A phenylalanine, set on a strand just ahead of a glycine-rich loop, marks the site where a nanobody meets RNA 2',3'-cyclic phosphodiesterase from Nitrososphaerota. Every structure here is modelled, and every verdict on binding is a prediction from that model, not a measurement.

The target sequence: MGESRMKRELIRTFIAVDFDNPAIVSKVQDVQRELINSGIAMKPVEPQNLHVTLWFLGEIDQGRLNLVLENAGKVVFKPFDLKVEGVGYFPGGSRINVIWLGIKDPENGLKNILDQLLKKLTKLGFRYDERGFTPHLTIGRVKFIRDKQSAIQKLNKLRDLYFGEQHVDSFKVKKSTLTSRGPIYTDLLVVRAEGV

The starting nanobody: EVQLVESGGGVVQPGRSLRLSCAASGFTLSDYEMHWVRQAPGKGLEWIGNIFKDGLTNYNPSLKSLVTISRDDSTNTLYLQMNSLRAEDTAIYYCARIYDDGVDFEYDYWGKGTLVTVSS

Predicted complex (target, then binder):
């Protein structure tokens, strides 16, 4: 009786590209330390969690997850490079929540992956609103700032900083498990570029 | 099923005020940070402001004297009050929900939008 009604387990799922170039990771850590030392109380994103989200699917059941895994696995792409440059923050106004790095996609590699995912997944009832897609790499979550004017000046000085290039030869479907200490990300599928 | 439905748009004369609504279903508004954004014809998205879970608000500095965001928890409805409307306020207005897991910060659901046209 209760077993046949099944608890509906929802899996928090997103599709992402990981950022693991050691030179970029090192510069991110330098900037994280610089911002913390300047009086921005923030939780730095750990190196293993640095990523750019392509599509946040939200909480989906196992059947819908299986459709995502099957269709994401059919995406075909060549390796490409992303440029990592610029420090920004969001939102503006009286409170800053997020500090991020800008991502440029000059080869349209992210765009190509996303376009294929859109074609495959929207036919299956998955919703995506391209209006919200601006690729970015979150490096810290702000708790509070003692001197906001000083923090804004520091952030503005970094707005054109170049971090390097991230070579992309895979993207991933990930599960997010929220814990009291933050999210734990698990790779459910690794989709590799051609020749990798 | 999570849904956000904006309403209250239309044609208004310059200088008038307008109140937009965003009816939420499938979730409790006060459990999420909610944003208002707009898109004028031929332009990119512009962030208007947000309301945090605790009810505090935050606004785009260029708009902060002209707009007010509020929330009615009893009706699960988000509001955008706009005053002294100008032709440049012509846009499609969207409400959006924030997904925030302490690392990712994303708009995970958007409304369909409501068109506001400011013209004489």
């Amino acid at each position: 009786m209760g077993e046949s009604r099944m608890k509906r387990e929802l899996i928090r799922t997103f599709i992402a590209v990981d950022f693991d170039n050691p030179a970029i990771v090192s510069k991110v850590q330098d900037v994280q330390r610089e911002l913390i030392n300047s009086g921005i109380a923030m939780k730095p994103v750990e190196p293993q969690n640095l990523h750019v989200t392509l599509w946040f699917l939200g909480e989906i059941d196992q059947g819908r997850l299986n459709l995502v895994l099957e269709n994401a696995g059919k995406v075909v792409f060549k390796p490409f490079d992303l440029k990592v440059e610029g420090v920004g923050y969001f939102p503006g106004g009286s409170r800053i929540n997020v500090i991020w790095l800008g991502i440029k996609d000059p080869e349209n590699g992210l765009k190509n992956i996303l376009d294929q995912l859109l074609k495959k997944l929207t036919k299956l009832g998955f919703r995506y609103d391209e209006r919200g897609f601006t690729p970015h790499l979150t490096i810290g979550r702000v708790k509070f700032i003692r001197d906001k004017q000083s923090a804004i000046q520091k952030l503005n000085k970094l707005r054109d900083l170049y971090f390097g290039e991230q070579h992309v030869d895979s993207f991933k479907v990930k599960k997010s498990t929220l814990t009291s200490r933050g999210p734990i990300y698990t790779d459910l599928l690794v989709v590799r570029a051609e020749g990798v | 099923e999570v849904q956000l439905v904006e309403s209250g748009g239309g044609v208004v004369q310059p200088g008038r005020s307008l109140r937009l609504s965003c009816a939420a279903s499938g979730f409790t508004l006060s459990d999420y940070e909610m944003h208002w954004v707009r898109q004028a014809p031929g332009k990119g998205l512009e962030w208007i402001g947000n309301i945090f879970k605790d009810g505090l608000t935050n606004y785009n500095p260029s708009l902060k004297s002209l707009v007010t965001i509020s929330r009615d928890d009893s009706t699960n409805t988000l509001y955008l009050q706009m005053n002294s409307l100008r032709a440049e306020d012509t846009a499609i207005y969207y409400c959006a929900r924030i997904y925030d897991d302490g690392v990712d910060f994303e708009y995970d659901y958007w409304g369909k939008g409501t068109l506001v046209t400011v013209s004489s």

That phenylalanine is target F90. The binder's CDR2 lies along the adjoining loop, P91 to R95, while CDR3 reaches across strands bearing target R12, F56 and R141. Binder numbering is sequential, not an antibody scheme. Each mutant makes one replacement in the best design so far.

What happens with Y99K, in CDR3, where the tyrosine rests against target R12 and F56? The mutant is expected to be a much weaker binder than the start and is set aside. It has no reliable modelled pose. A plausible reason is that lysine removes a ring from beside F56 and brings a positive charge close to an arginine.

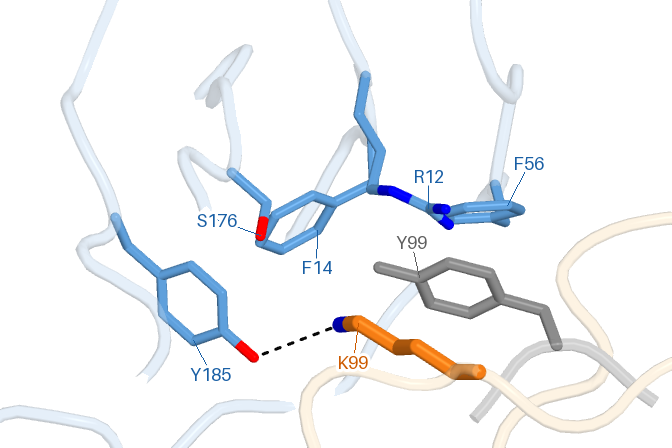
Y99K is shown with the old side chain in gray, the new one in orange, and target R12, F14, F56, S176 and Y185 in blue. Here and below, any dashes link polar atoms that lie close in one sampled model; the text follows the consensus of the predictions, so the two can differ.

How does D101W fare, replacing a CDR3 aspartate that touches target P183 and hydrogen-bonds to target Y185? A far weaker binder is expected, so D101 stays. The complex cannot be placed with confidence; tryptophan may be too bulky for a spot that holds a small polar group.

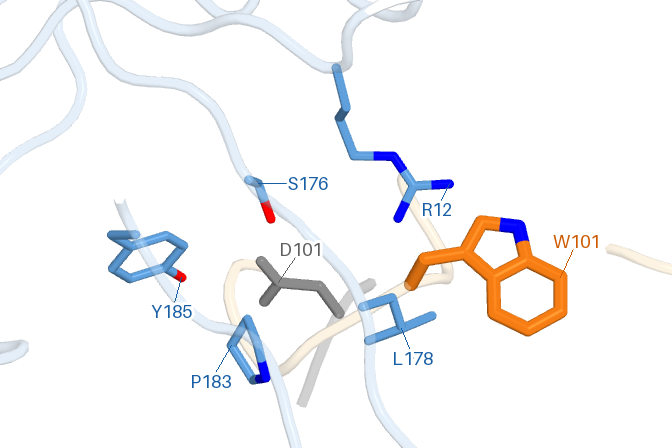
D101W is laid onto the earlier pose, near target R12, S176, L178, P183 and Y185.

What does E106F do, given that this CDR3 glutamate only grazes target T53 and H136? This mutant is expected to be a stronger binder and becomes the best design so far. The new ring lies against target F56, and binder W110 gains contact with target R131. The benefit probably comes from trading a little-used charge for aromatic packing.

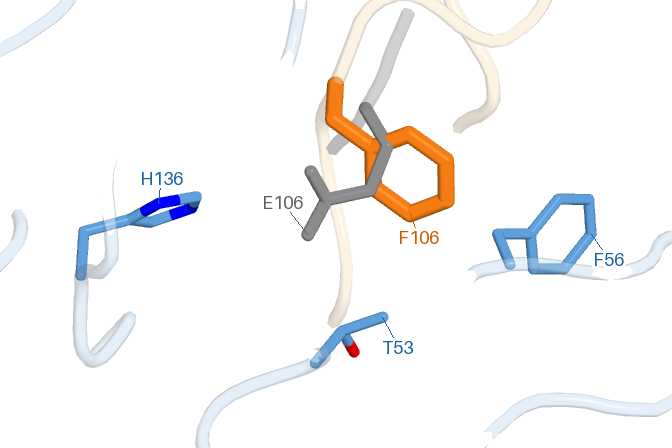
E106F appears with target T53, F56 and H136.

With F106 in place, what follows from Y109I, at a CDR3 tyrosine that leans on target R127? The result is expected to be a weaker binder, and the tyrosine is kept. Isoleucine finds no lasting contact, and although binder I98 now meets target F90, binder N58 loses hydrogen bonds to the backbone of target S94 and R95. The shorter side chain seems unable to reach the arginine.

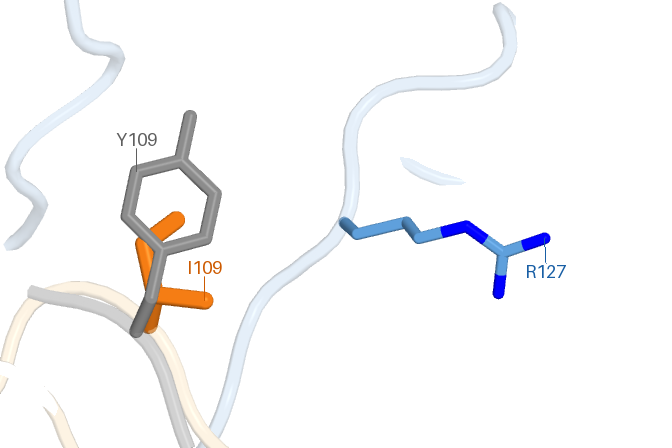
Y109I is drawn beside target R127.

Does an added hydroxyl matter in F105Y, where the CDR3 ring sits among target F90, N97, V98 and R141? A stronger binder is expected, and Y105 is carried forward with F106. The tyrosine retains F90 and V98, while binder W47 gains target G93 and binder N50 and F52 gain target P91. Some contacts go, including the hydrogen bond from binder E33 to target N97. Closer seating on the loop may outweigh those losses.

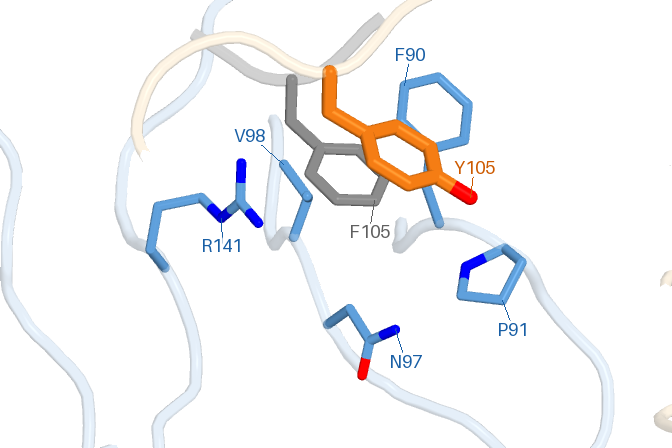
F105Y is shown among target F90, P91, N97, V98 and R141.

What about Y105L, which puts an aliphatic side chain where that tyrosine touches target F90 and V98? It is expected to be a much weaker binder than the best design so far, which stands. No dependable pose emerges. Since both phenylalanine and tyrosine are accommodated, the position seems to need the shape of a six-membered ring as well as hydrophobicity.

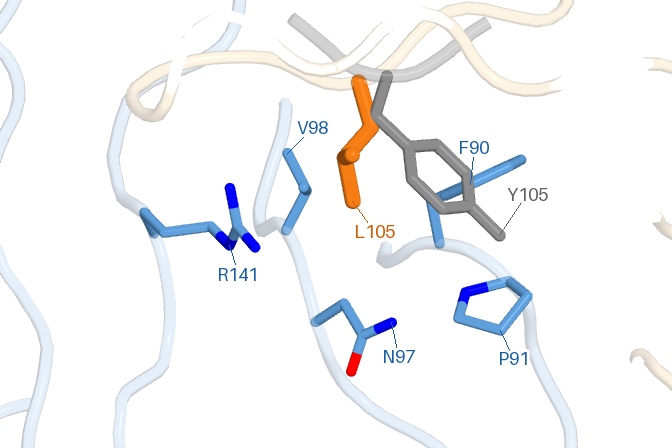
Target F90, P91, N97, V98 and R141 surround the Y105L replacement.

In CDR1, how does H35L affect a design whose histidine lies against target P91? The mutant is expected to be a far weaker binder and is dropped. Leucine holds no steady contact, binder F52 leaves P91, and binder N58 loses its bond to the backbone of target S94. CDR3 gains contacts, including target P183 and Y185, but these apparently cannot make up for a looser hold on the loop.

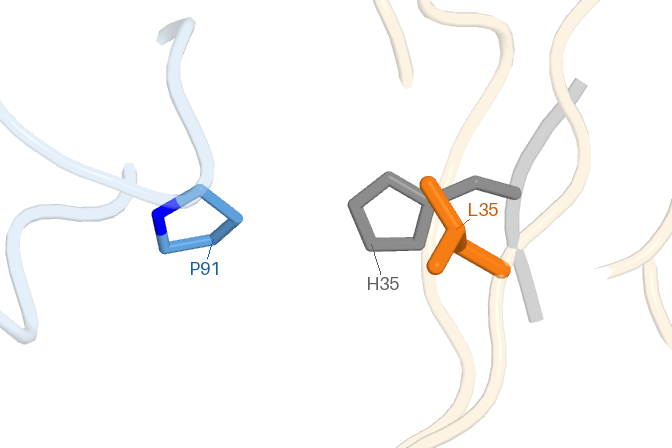
H35L is drawn next to target P91.

And H35I, which offers target P91 a side chain branched nearer the backbone in place of the same histidine? Here too a much weaker binder is expected, and H35 remains. This time the pose is uncertain. Together, the leucine and isoleucine results suggest that histidine's flat, polar ring supplies something aliphatic groups lack.

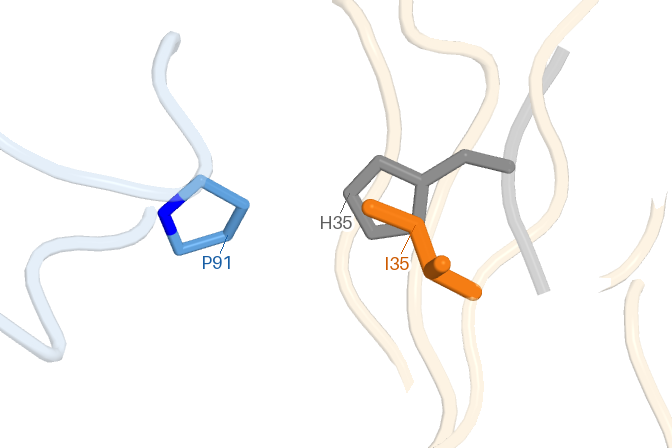
H35I is shown with target P91.

What comes of N58D, at a CDR2 asparagine that hydrogen-bonds to target S94 and the backbone of target G92 and S94, and touches target R95? The mutant is expected to be a much weaker binder, so N58 is retained. Aspartate forms a salt bridge with R95, as does binder E33, but the asparagine's hydrogen bonds vanish and binder W47 leaves target G92 and G93. The likely problem is that a carboxylate cannot donate hydrogen bonds as an amide does.

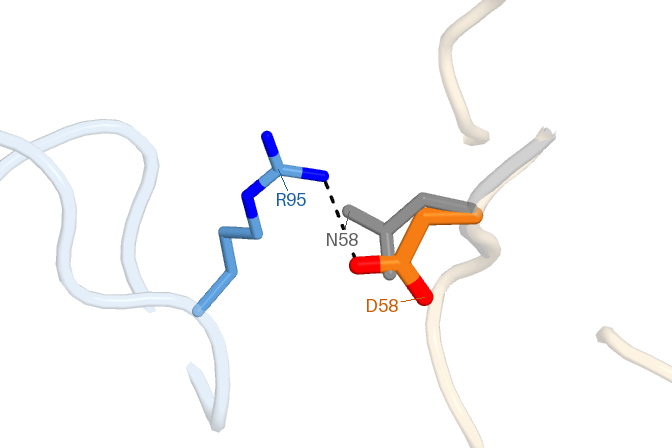
N58D appears near target R95, with the old binder laid onto the new pose.

Does an added hydroxyl matter in F106Y, where the CDR3 ring rests on target F56? A far weaker binder is expected, and F106 stays. Tyrosine still meets F56, but binder N50 and F52 lose target P91 while binder H35 and I98 gain target F90. The hydroxyl may be awkward to bury, though the local contacts do not explain so large an effect.

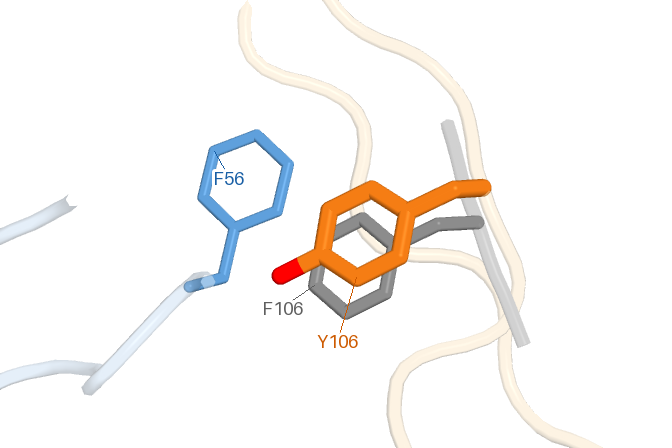
F106Y is drawn beside target F56.

How does D100G turn out, given the salt bridge between this CDR3 aspartate and target R141? It is expected to be a much weaker binder and goes no further. The model gives no trustworthy pose. Glycine removes the charge and adds backbone flexibility, and either could be responsible.

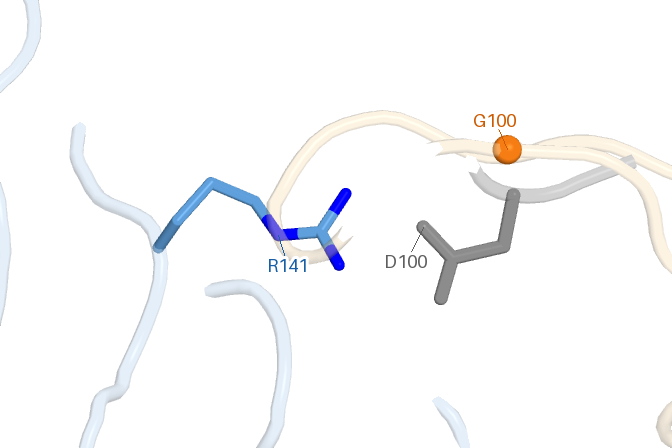
D100G is laid onto the earlier pose, beside target R141.

What is the effect of N50S, which shortens a CDR2 side chain in contact with target P91? The expectation is a far weaker binder, leaving N50 in place. Serine only brushes the proline, and binder W47 and W110 lose target G93 and G132, respectively. Despite new CDR3 contacts, serine is probably too short to support the fit against the loop.

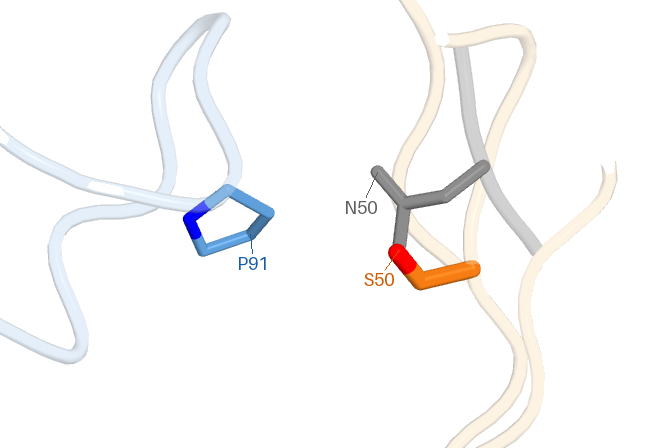
N50S appears alongside target P91.

Back at the CDR2 asparagine that bonds to target G92 and S94, what does the longer side chain of N58E bring? This mutant is also expected to be a much weaker binder and is not kept. Glutamate lies along target R95 and forms a salt bridge with it, but the asparagine's hydrogen bonds are gone, and binder N50 and F52 lose target P91. Both acidic replacements suggest that pairing with R95 is a poor exchange for the amide's bonds.

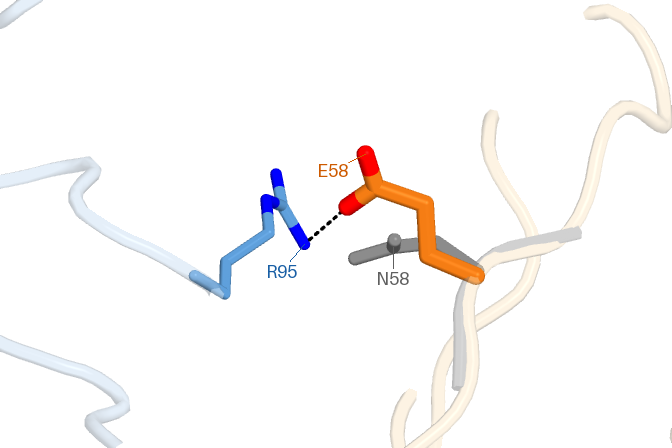
N58E is shown with target R95, the old binder laid onto the new pose.

How does Y105W compare, with a larger ring where the CDR3 tyrosine meets target F90 and V98? A far weaker binder is expected, so tyrosine holds the position. Tryptophan keeps both partners and adds target P91, N97 and R141, yet binder W47 loses target G93 and binder F52 loses P91. Its bulk may disturb the loop seating that tyrosine allows, so touching more residues need not mean a better fit.

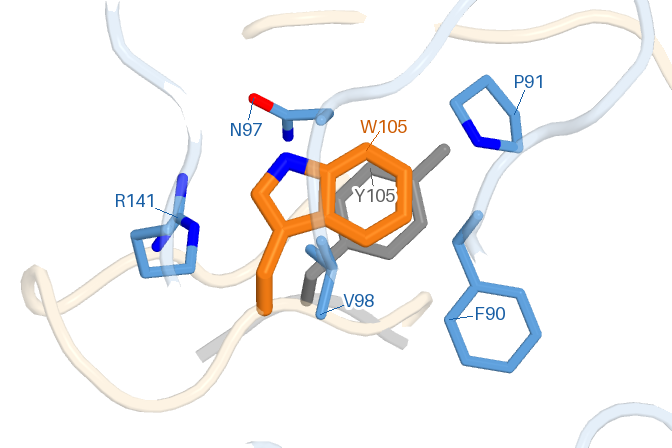
Y105W is drawn among target F90, P91, N97, V98 and R141.

What does Y59A change, when this CDR2 tyrosine makes only glancing contact with target G93? The mutant is expected to be a much weaker binder, and Y59 is kept. Alanine has no stable contact and the pose shifts, with binder W47 moving from target G92 and G93 to R95. The tyrosine may brace the binder's own surface, a role its target contacts would not reveal.

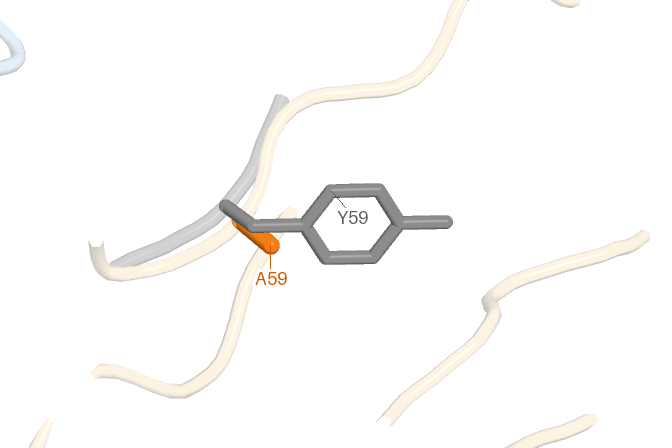
Y59A is shown with the old binder laid onto the new pose and no target residue close enough to draw.

What happens with D104F, at a CDR3 aspartate that forms a salt bridge with target R12 in the best design so far? This one is expected to be a stronger binder, and F104 joins Y105 and F106. The ring settles against target F14 and F56. Packing with these aromatic residues appears to be worth more than the salt bridge, perhaps because binder D101 also pairs with R12.

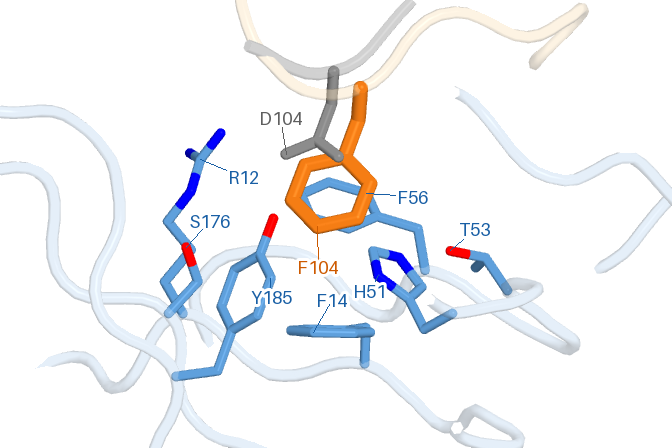
D104F appears with target R12, F14, H51, T53, F56, S176 and Y185.

With F104 nearby, how does F106W fare, enlarging the CDR3 ring that lies on target F56? It is expected to be a far weaker binder, so F106 remains. The pose shifts and tryptophan meets target F90 and H136 instead. Binder N50 and F52 lose target P91, and binder D101 loses its salt bridge with target R12. As with tyrosine here, a side chain that outgrows phenylalanine seems to unsettle the wider interface.

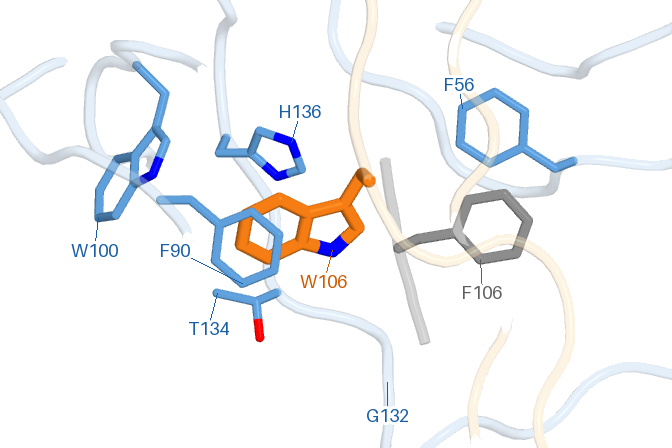
F106W is shown with target F56, F90, W100, G132, T134 and H136.

The best design overall carries D104F/F105Y/E106F. It is expected to be a far stronger binder than the start, and its interface is modelled with confidence.

Its sequence: EVQLVESGGGVVQPGRSLRLSCAASGFTLSDYEMHWVRQAPGKGLEWIGNIFKDGLTNYNPSLKSLVTISRDDSTNTLYLQMNSLRAEDTAIYYCARIYDDGVFYFYDYWGKGTLVTVSS

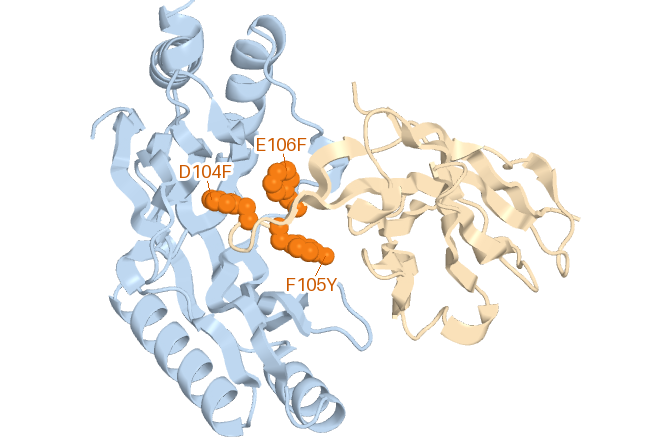
The whole final complex shows the target in pale blue and the binder in pale orange, with the side chains of D104F/F105Y/E106F as orange spheres.

Against this target, the predictions favor a run of well-sized aromatic side chains in CDR3: phenylalanine at 104 for target F14 and F56, tyrosine at 105 for target F90 and V98, and phenylalanine at 106 for target F56. Around them, binder Y99 adds another ring against F56, binder Y109 engages target R127, and binder D100 and D101 supply negative charges for target R141 and R12, respectively.

They also favor a close fit to the target loop from P91 to R95. Binder H35, W47, N50 and F52 gather around the proline, the neutral amide of binder N58 bonds to the loop's backbone, and binder Y59 probably supports the arrangement. In the framework, binder Y94 and W110 add contact with target R131, though neither is varied here.

The predictions argue against aliphatic side chains at binder positions 35, 105 and 109, acids at 58, lysine at 99, smaller residues at 50, 59 and 100, tyrosine at 106, and tryptophan at 101, 105 or 106. New contacts elsewhere seldom appear to compensate when the hold on the target loop slips.